# Editing a minibinder against a fibronectin type III-like domain

The surface covered by this binder ran along the edge of a β-sheet, over the hydrophobic side chains beside it, and across a neighbouring face of strands and loops. It belonged to a fibronectin type III-like domain-containing protein from Pseudomonadota. All structures were computer models, and effects on binding were predicted from them rather than measured.

Target sequence: MEARGSQLTASFEVENTGPREGAAVPQLYITLPDGHATPLRLIGWQKLTLKPGEKRSVQVVAEPRTLADFDAKARRWTIAAGTYHVQLARSASEPVQTAQVTLQAAQLP

Starting binder, 68 residues: MKIINFKIVIFDGAYDEEELEKILMEIFKILIEQLKKFPEDPEPQLEFFSEEQRKEFEEVLEILKKKQ

The predicted pose of the binder on its target:
């Protein structure tokens, strides 16, 4: 897995292991680097309808602005450098998997 | 661009309509709270939603404004 630029893409498969058709709503959350007093940030999600037993490949793309904070002094959106914890989750309180990603500092147009 | 590959993720059981509404309401409450942190942003990231997601978000936003 290789990091590229300021856009974050999560790839995974979703399976409906239940007996009925319905929706799944995979959600992508990120925790800011150490020194931030910010809770989890929702950076992307998808709503899927899956038949029983169906597997589907999914990509969730977090646009750079979801990773950034607005720097009022610079009047620019900025991404802080550091190691971020990324959660693939069923809800804000129900993570399924976690990963780490290291981002470089960036200023957005 | 950062690319993360997670293992296969299993969602046991599909949400019925009531469960789905609760999950979407939670998501949109979180998004609204995130938008409030950046008041200088006059056009929040609704452009990144699909048309269906945007319509759902707007409906939830109206509901939450009434409950304030």
């Amino acid at each position: 897995m290789e990091a590229r630029g300021s856009q974050l893409t999560a790839s995974f498969e979703v399976e409906n292991t239940g007996p009925r058709e319905g929706a799944a709503v995979p959600q992508l959350y990120i925790t800011l680097p150490d020194g931030h007093a910010t809770p989890l940030r929702l950076i992307g999600w998808q709503k899927l309808t899956l038949k029983p037993g169906e597997k589907r490949s999914v990509q969730v793309v977090a646009e750079p602005r979801t990773l950034a904070d607005f720097d009022a002094k610079a009047r620019r959106w900025t991404i802080a450098a550091g190691t971020y914890h990324v959660q693939l989750a069923r809800s804000a309180s129900e993570p399924v998997q976690t990963a780490q990603v290291t981002l470089q500092a960036a200023q957005l147009p | 661009m950062k690319i993360i590959n997670f293992k296969i993720v299993i969602f046991d059981g599909a949400y019925d309509e009531e469960e789905l509404e609760k999950i979407l309401m939670e998501i949109f409450k979180i998004l609204i709270e995130q938008l409030k942190k950046f008041p200088e942003d006059p056009e929040p990231q609704l452009e990144f939603f699909s048309e269906e997601q945007r319509k759902e978000f707007e409906e939830v936003l109206e509901i939450l404004k009434k409950k304030q």

The binder's extended N-terminal segment paired with the target backbone from Q7 to E15, while its first helix lay across target V25, L42 and W45. Each design was compared with the parent sequence, meaning the best binder up to that point.

## K2->P/V9->L/F11->Y/F38->N

K2->P/V9->L/F11->Y/F38->N was predicted to be helpful and became the parent sequence. In the binder's second strand, the longer L9 kept valine's backbone pairing and also reached target F12, P26 and R90. Binder Y11 gained hydrogen bonds to target T17 and, through its hydroxyl, to the V25 backbone.

In the loops, proline lost the pairing with target Q7, and asparagine replaced packing against target F70 with a hydrogen bond to its backbone. A closer strand fit may explain the gain, although no edit was tested alone.

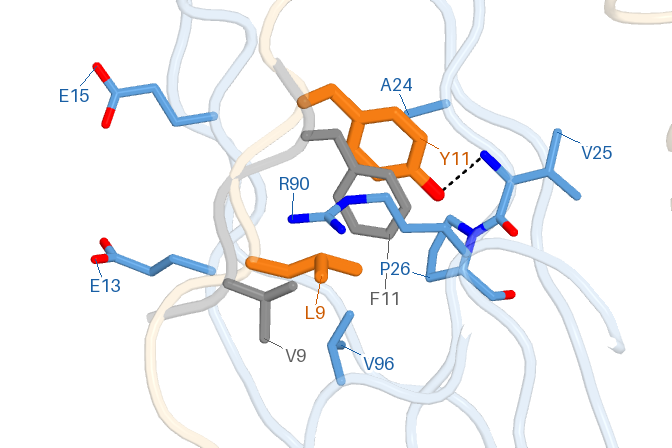
F11->Y and V9->L near target V25, P26 and R90, with old side chains gray, new ones orange and target residues blue. Throughout, dashed lines are the polar contacts of just the one model drawn; some don't hold up in repeat predictions, and the text doesn't count them.

## M1->S/D12->G/D41->M

M1->S/D12->G/D41->M was also predicted to help and was carried forward. Serine stayed against target Q7. Glycine, just past the second strand, formed a backbone hydrogen bond with target G18, perhaps because it can turn in ways aspartate cannot. Binder M41 gave up a salt bridge to target R65, while its loop neighbour E40 gained a hydrogen bond to target W77.

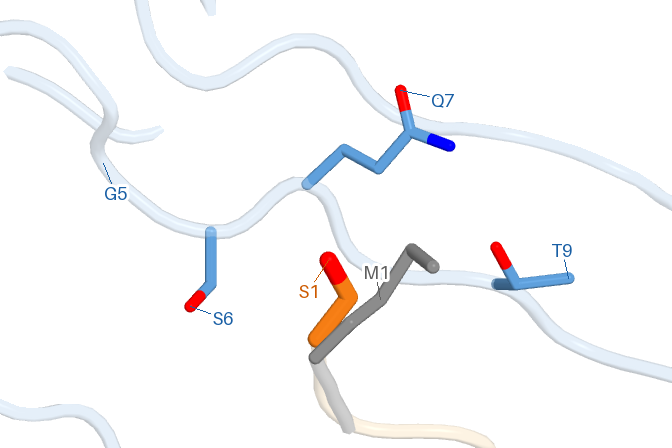
M1->S beside target G5, S6, Q7 and T9.

## I8->Y/I10->L/Q45->W

I8->Y/I10->L/Q45->W was predicted to be very harmful. Tyrosine hydrogen-bonded to target E15 but lost isoleucine's contacts with E13, K55 and Q97. In the strand, binder L10 lost a backbone hydrogen bond to target R90, and the new loop tryptophan did not keep glutamine's contact with target W45. Larger rings had not brought more packing.

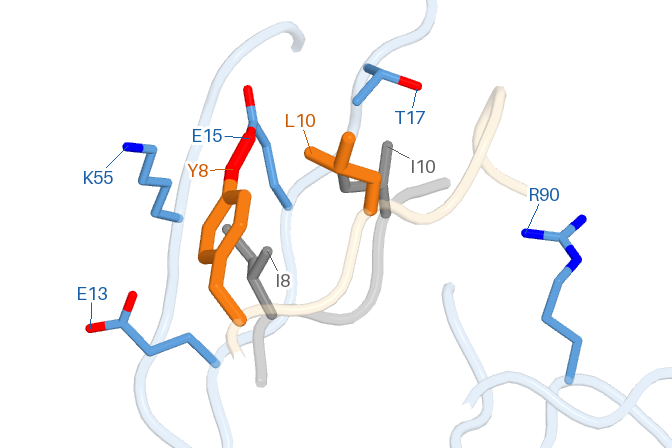
I8->Y and I10->L among target E13, E15, T17, K55 and R90.

## K7->R/L31->A/F48->Q

The prediction for K7->R/L31->A/F48->Q was harmful. Arginine preserved the backbone hydrogen bond to target Q97, but alanine in the helix was too short to reach target L42. Glutamine still lay against target W45 and K47, though without an aromatic face. Reduced hydrophobic burial at either site was a plausible cause.

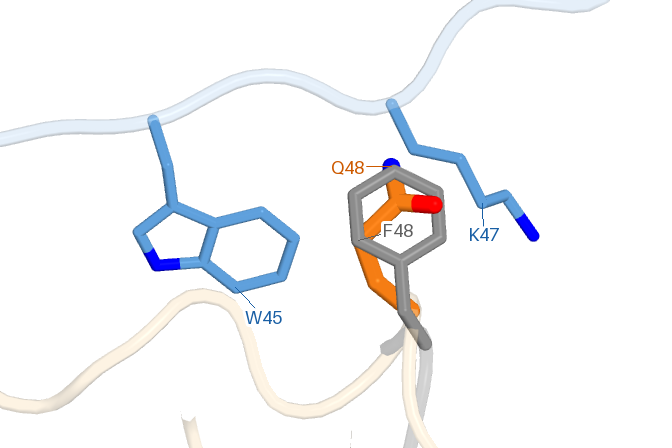
F48->Q next to target W45 and K47.

## F6->Y/K7->P/E40->M

F6->Y/K7->P/E40->M was predicted to be harmless but no improvement, so the parent sequence stayed. Tyrosine occupied the same pocket, lined by target F12, L28 and L88, and hydrogen-bonded to the V86 backbone. Proline traded a hydrogen bond to target Q97 for packing. Methionine lost polar bonds to target R65 and W77 but reached L108. These loop changes may have offset one another.

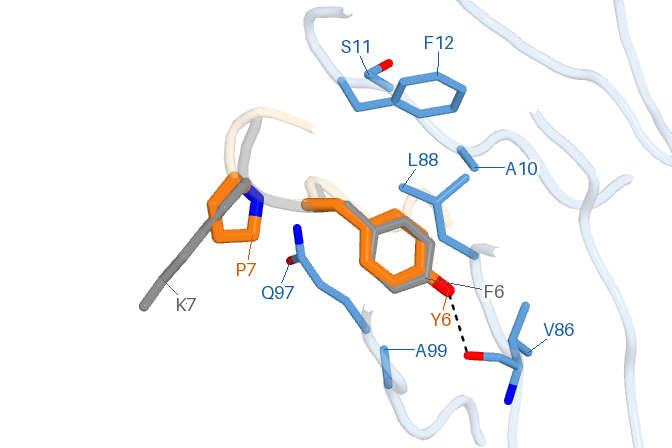
F6->Y and K7->P with target F12, V86, L88 and Q97.

## K7->R/M41->L/F48->M

Together, K7->R/M41->L/F48->M were predicted to be harmful. This time arginine lost the backbone hydrogen bond to target Q97, while leucine gained contact with target T66. Methionine remained against target W45 and K47, where a flexible chain may have been a poor substitute for a flat ring. The contacts did not settle the cause.

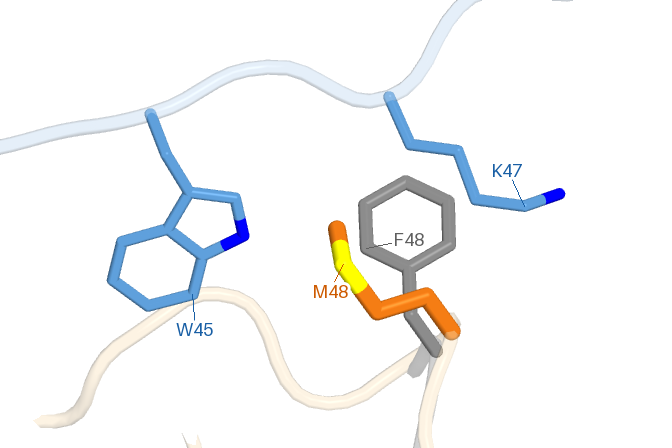
F48->M alongside target W45 and K47.

## S1->K/Y15->R/I30->K/Q45->F

S1->K/Y15->R/I30->K/Q45->F was predicted to be strongly harmful, despite new polar contacts. The lysines hydrogen-bonded to target Q7 and the L40 backbone, arginine formed a salt bridge with target E94, and phenylalanine reached target T66. However, binder position 15 stopped packing against target A23 and V25, and position 30 left target L42. Charged groups probably suited these nonpolar patches poorly.

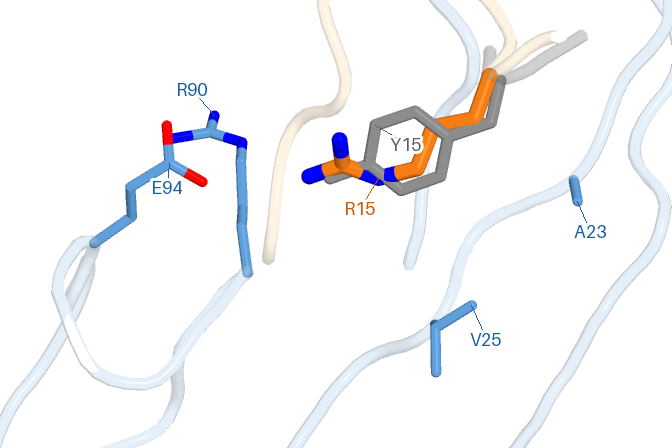
Y15->R near target A23, V25, R90 and E94.

## S1->Q/K7->N/I27->F

Considerable harm was predicted for S1->Q/K7->N/I27->F. Glutamine only grazed target Q7, and asparagine kept the backbone bond to target Q97. In the helix, binder F27 exchanged target Q27 for L42, while binder Y15 and I23 both lost target V25. The bulky ring may have kept the helix from seating properly.

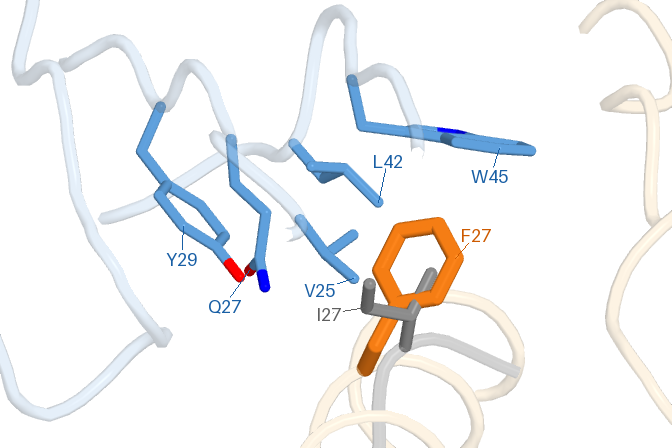
I27->F among target V25, Q27, Y29, L42 and W45.

## Y15->N/I30->T/F48->G

The design with Y15->N/I30->T/F48->G was predicted to be harmful. Asparagine added a hydrogen bond to the target A23 backbone but gave up tyrosine's packing, and threonine still met target L42. Glycine, having no side chain, lost target W45 and scarcely reached K47. Lost nonpolar contact seemed to outweigh the added bond.

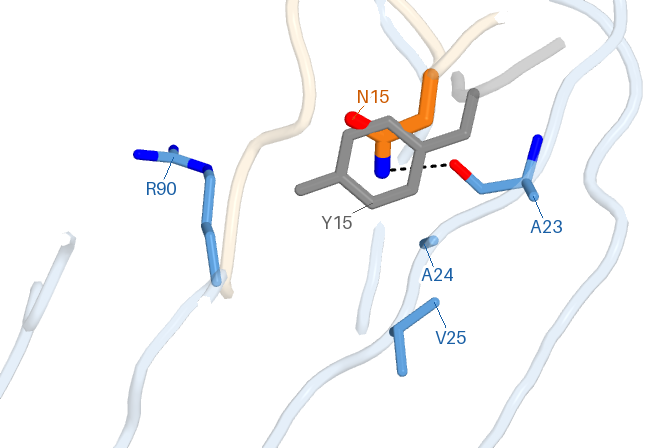
Y15->N beside target A23, A24, V25 and R90.

## K7->S/Y15->L/M25->R

K7->S/Y15->L/M25->R was predicted to be helpful and became the parent sequence. Serine retained the backbone bond to target Q97. Leucine kept both pairing and packing with target A23, though it did not reach V25. Helix position 25 had no lasting target contact as either methionine or arginine. The contacts therefore left the gain unexplained.

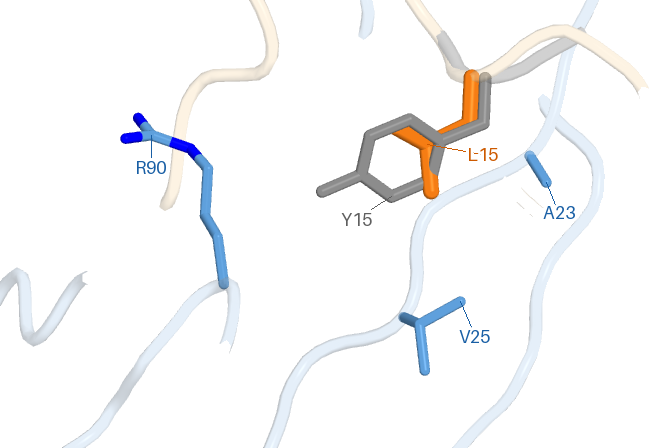
Y15->L with target A23, V25 and R90.

## L9->I/I30->V/L31->A/K37->R

L9->I/I30->V/L31->A/K37->R was predicted to be very harmful. Isoleucine, which branches nearer the backbone than leucine, kept the strand pairing but missed target P26 and R90, as the original valine had. In the helix, binder V30 held target L42, alanine again lost it, and arginine found no stable partner. Poorer packing in both strand and helix probably contributed.

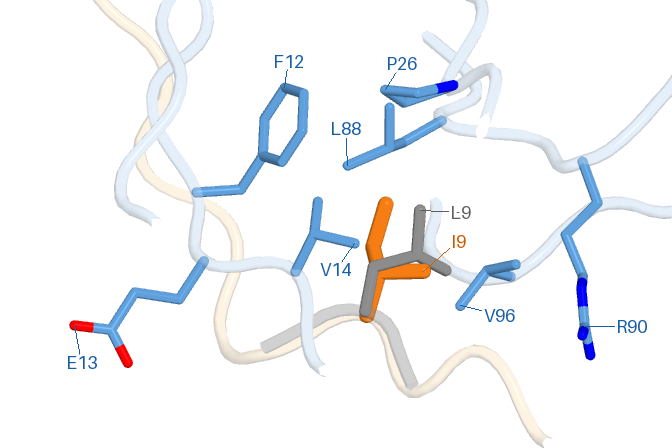
L9->I among target F12, P26, L88, R90 and V96.

## P2->I/E26->L/I27->Y

The models rated P2->I/E26->L/I27->Y highly harmful. Isoleucine restored backbone pairing with target Q7, and leucine reached target Y29. But binder Y27 left target Q27 and W45 for L42, and the binder shifted, losing strand contacts with target V14 and V96. As with phenylalanine, a ring at this helix position appeared too large.

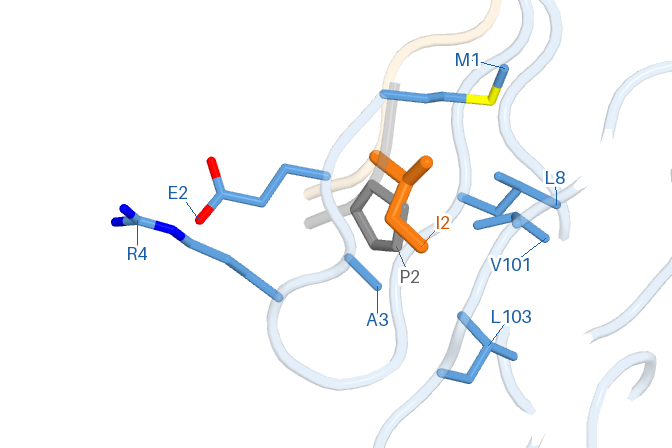
P2->I near target L8, V101 and L103.

## S7->W/Y11->L/I30->L

S7->W/Y11->L/I30->L was predicted to be severely harmful. Tryptophan merely kept the backbone bond to target Q97, and binder L30 moved from target L42 to Y29. In the strand, binder L11 lost packing against target R90 and hydrogen bonds to T17 and V25. This suggested that the site favored tyrosine's long ring and polar tip.

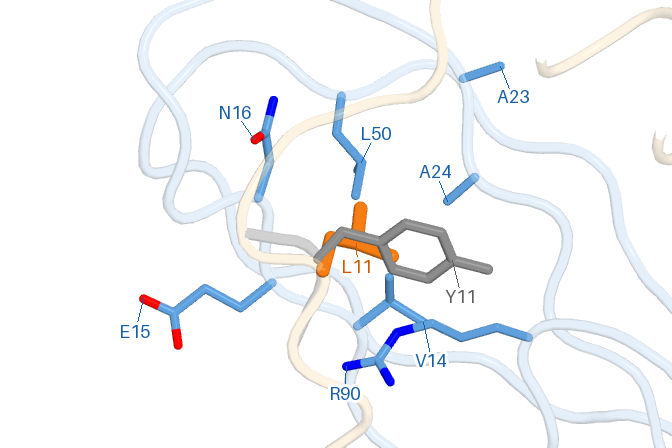
Y11->L beside target V14, E15, A24 and R90.

## I4->H/L31->A/F49->Y

For I4->H/L31->A/F49->Y, the predicted harm was large. In the first strand, histidine lost isoleucine's packing against target L8, V86, A99 and V101, along with the backbone pairing. A polar ring probably fitted that aliphatic pocket badly. Alanine also lost target L42 and tyrosine lost target W45, so the blame could be shared.

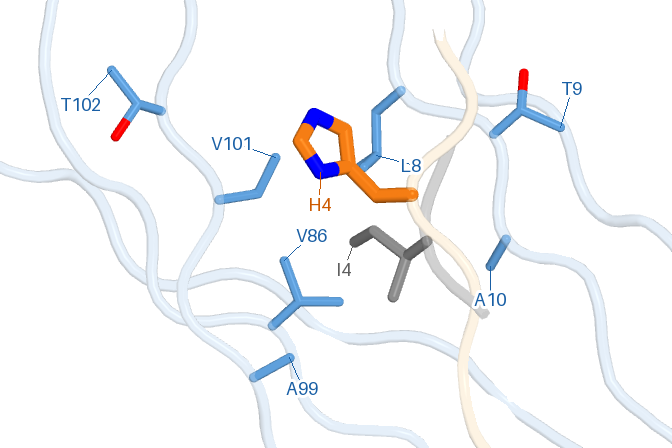
I4->H among target L8, V86, A99 and V101.

## I4->R/N5->D/Q45->T/F48->Y

I4->R/N5->D/Q45->T/F48->Y was predicted to be harmful. Arginine held target T9 and V101 but lost the rest of the pocket and the pairing with S11, a likely cost. Aspartate, like asparagine, only brushed target S11. In the later loop, threonine lost a hydrogen bond to the target W45 backbone, while tyrosine kept phenylalanine's partners.

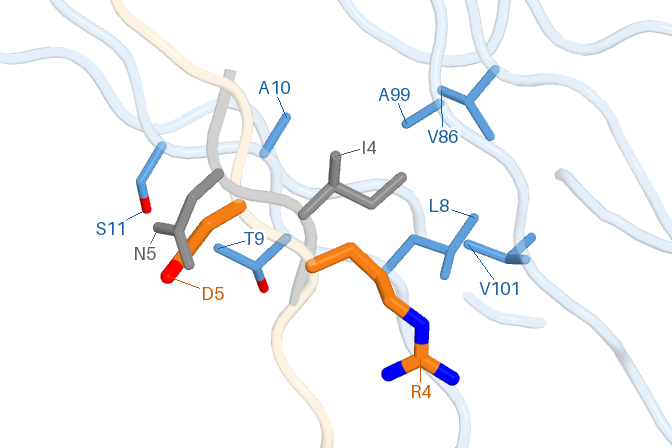
I4->R and N5->D with target L8, T9, S11 and V101.

## L9->P/A14->M/E26->N

L9->P/A14->M/E26->N came out as very harmful in the prediction. Proline has no backbone NH to donate, and the strand lost its pairing with target E13 and E15 at this position, together with leucine's packing. Methionine's added loop contacts with target N16 and A24 apparently could not compensate. Asparagine in the helix made no lasting contact.

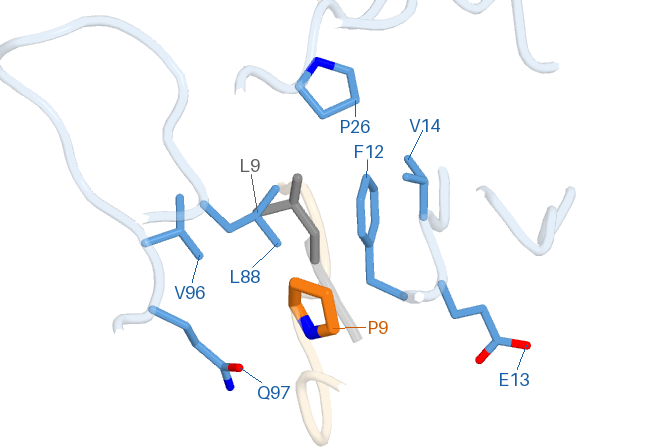
L9->P near target E13, P26, L88 and V96.

## I10->A/L15->N/I30->T/F48->G

I10->A/L15->N/I30->T/F48->G was predicted to be strongly harmful. Alanine kept the strand's backbone bond to target R90 but lost T17. Asparagine added a hydrogen bond to target A23, and threonine stayed on target L42. Binder G48 and L24 both lost target W45, so reduced packing was again a likely cause.

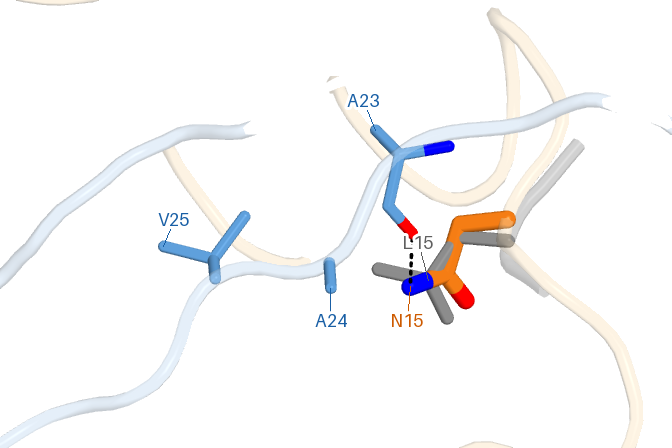
L15->N alongside target A23, A24 and V25.

## P2->I/L15->S/K37->E

Substantial harm was predicted for P2->I/L15->S/K37->E. Isoleucine gained target Q7 and L103, and glutamate at the helix end hydrogen-bonded to target T38. Serine kept the backbone pairing with target A23 but no longer packed against it. That loss may have mattered, though the contacts hardly explained so large an effect.

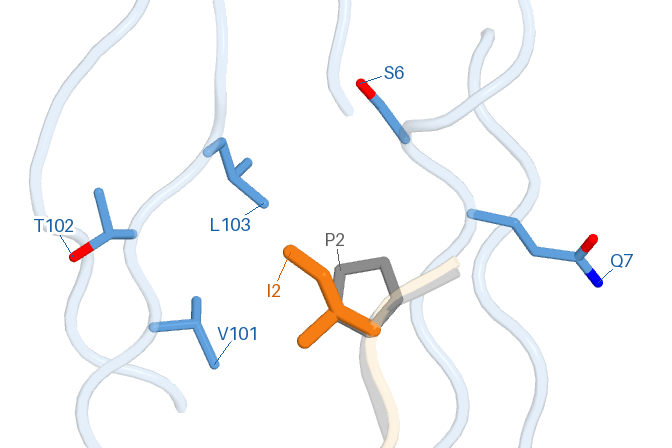
P2->I beside target Q7, V101 and L103.

## What this target wants from a binder

The best design emerged from K7->S/Y15->L/M25->R and also carried M1->S/K2->P/V9->L/F11->Y/D12->G/F38->N/D41->M. It was predicted to bind far better than the starting binder, with a confidently modelled interface.

Final sequence: SPIINFSILIYGGALDEEELEKILREIFKILIEQLKKNPEMPEPQLEFFSEEQRKEFEEVLEILKKKQ

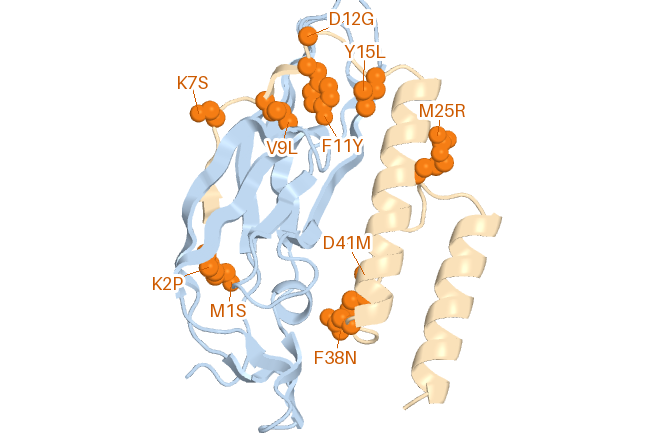
The final complex, with the target pale blue, the binder pale orange and side chains that differ from the start as orange spheres.

Because edits always came in groups, preferences at single positions remain inferences. Along the sheet edge, the predictions favored intact backbone pairing supported by well-fitted binder side chains: isoleucine at 4, an aromatic ring at 6, leucine at 9 and tyrosine at 11, followed by glycine. Position 15 did best with leucine or tyrosine against target A23, whereas position 7 worked mainly through its backbone.

On the neighbouring face, the predictions favored aliphatic helix residues, binder I27, I30 and L31, over target Q27, L42 and W45, with binder F48 and F49 also covering W45. They disfavored proline at 9, rings at 27, polar or charged replacements at 4 and 15, and shortened side chains at 31 and 48. New hydrogen bonds and salt bridges seldom made up for lost nonpolar packing.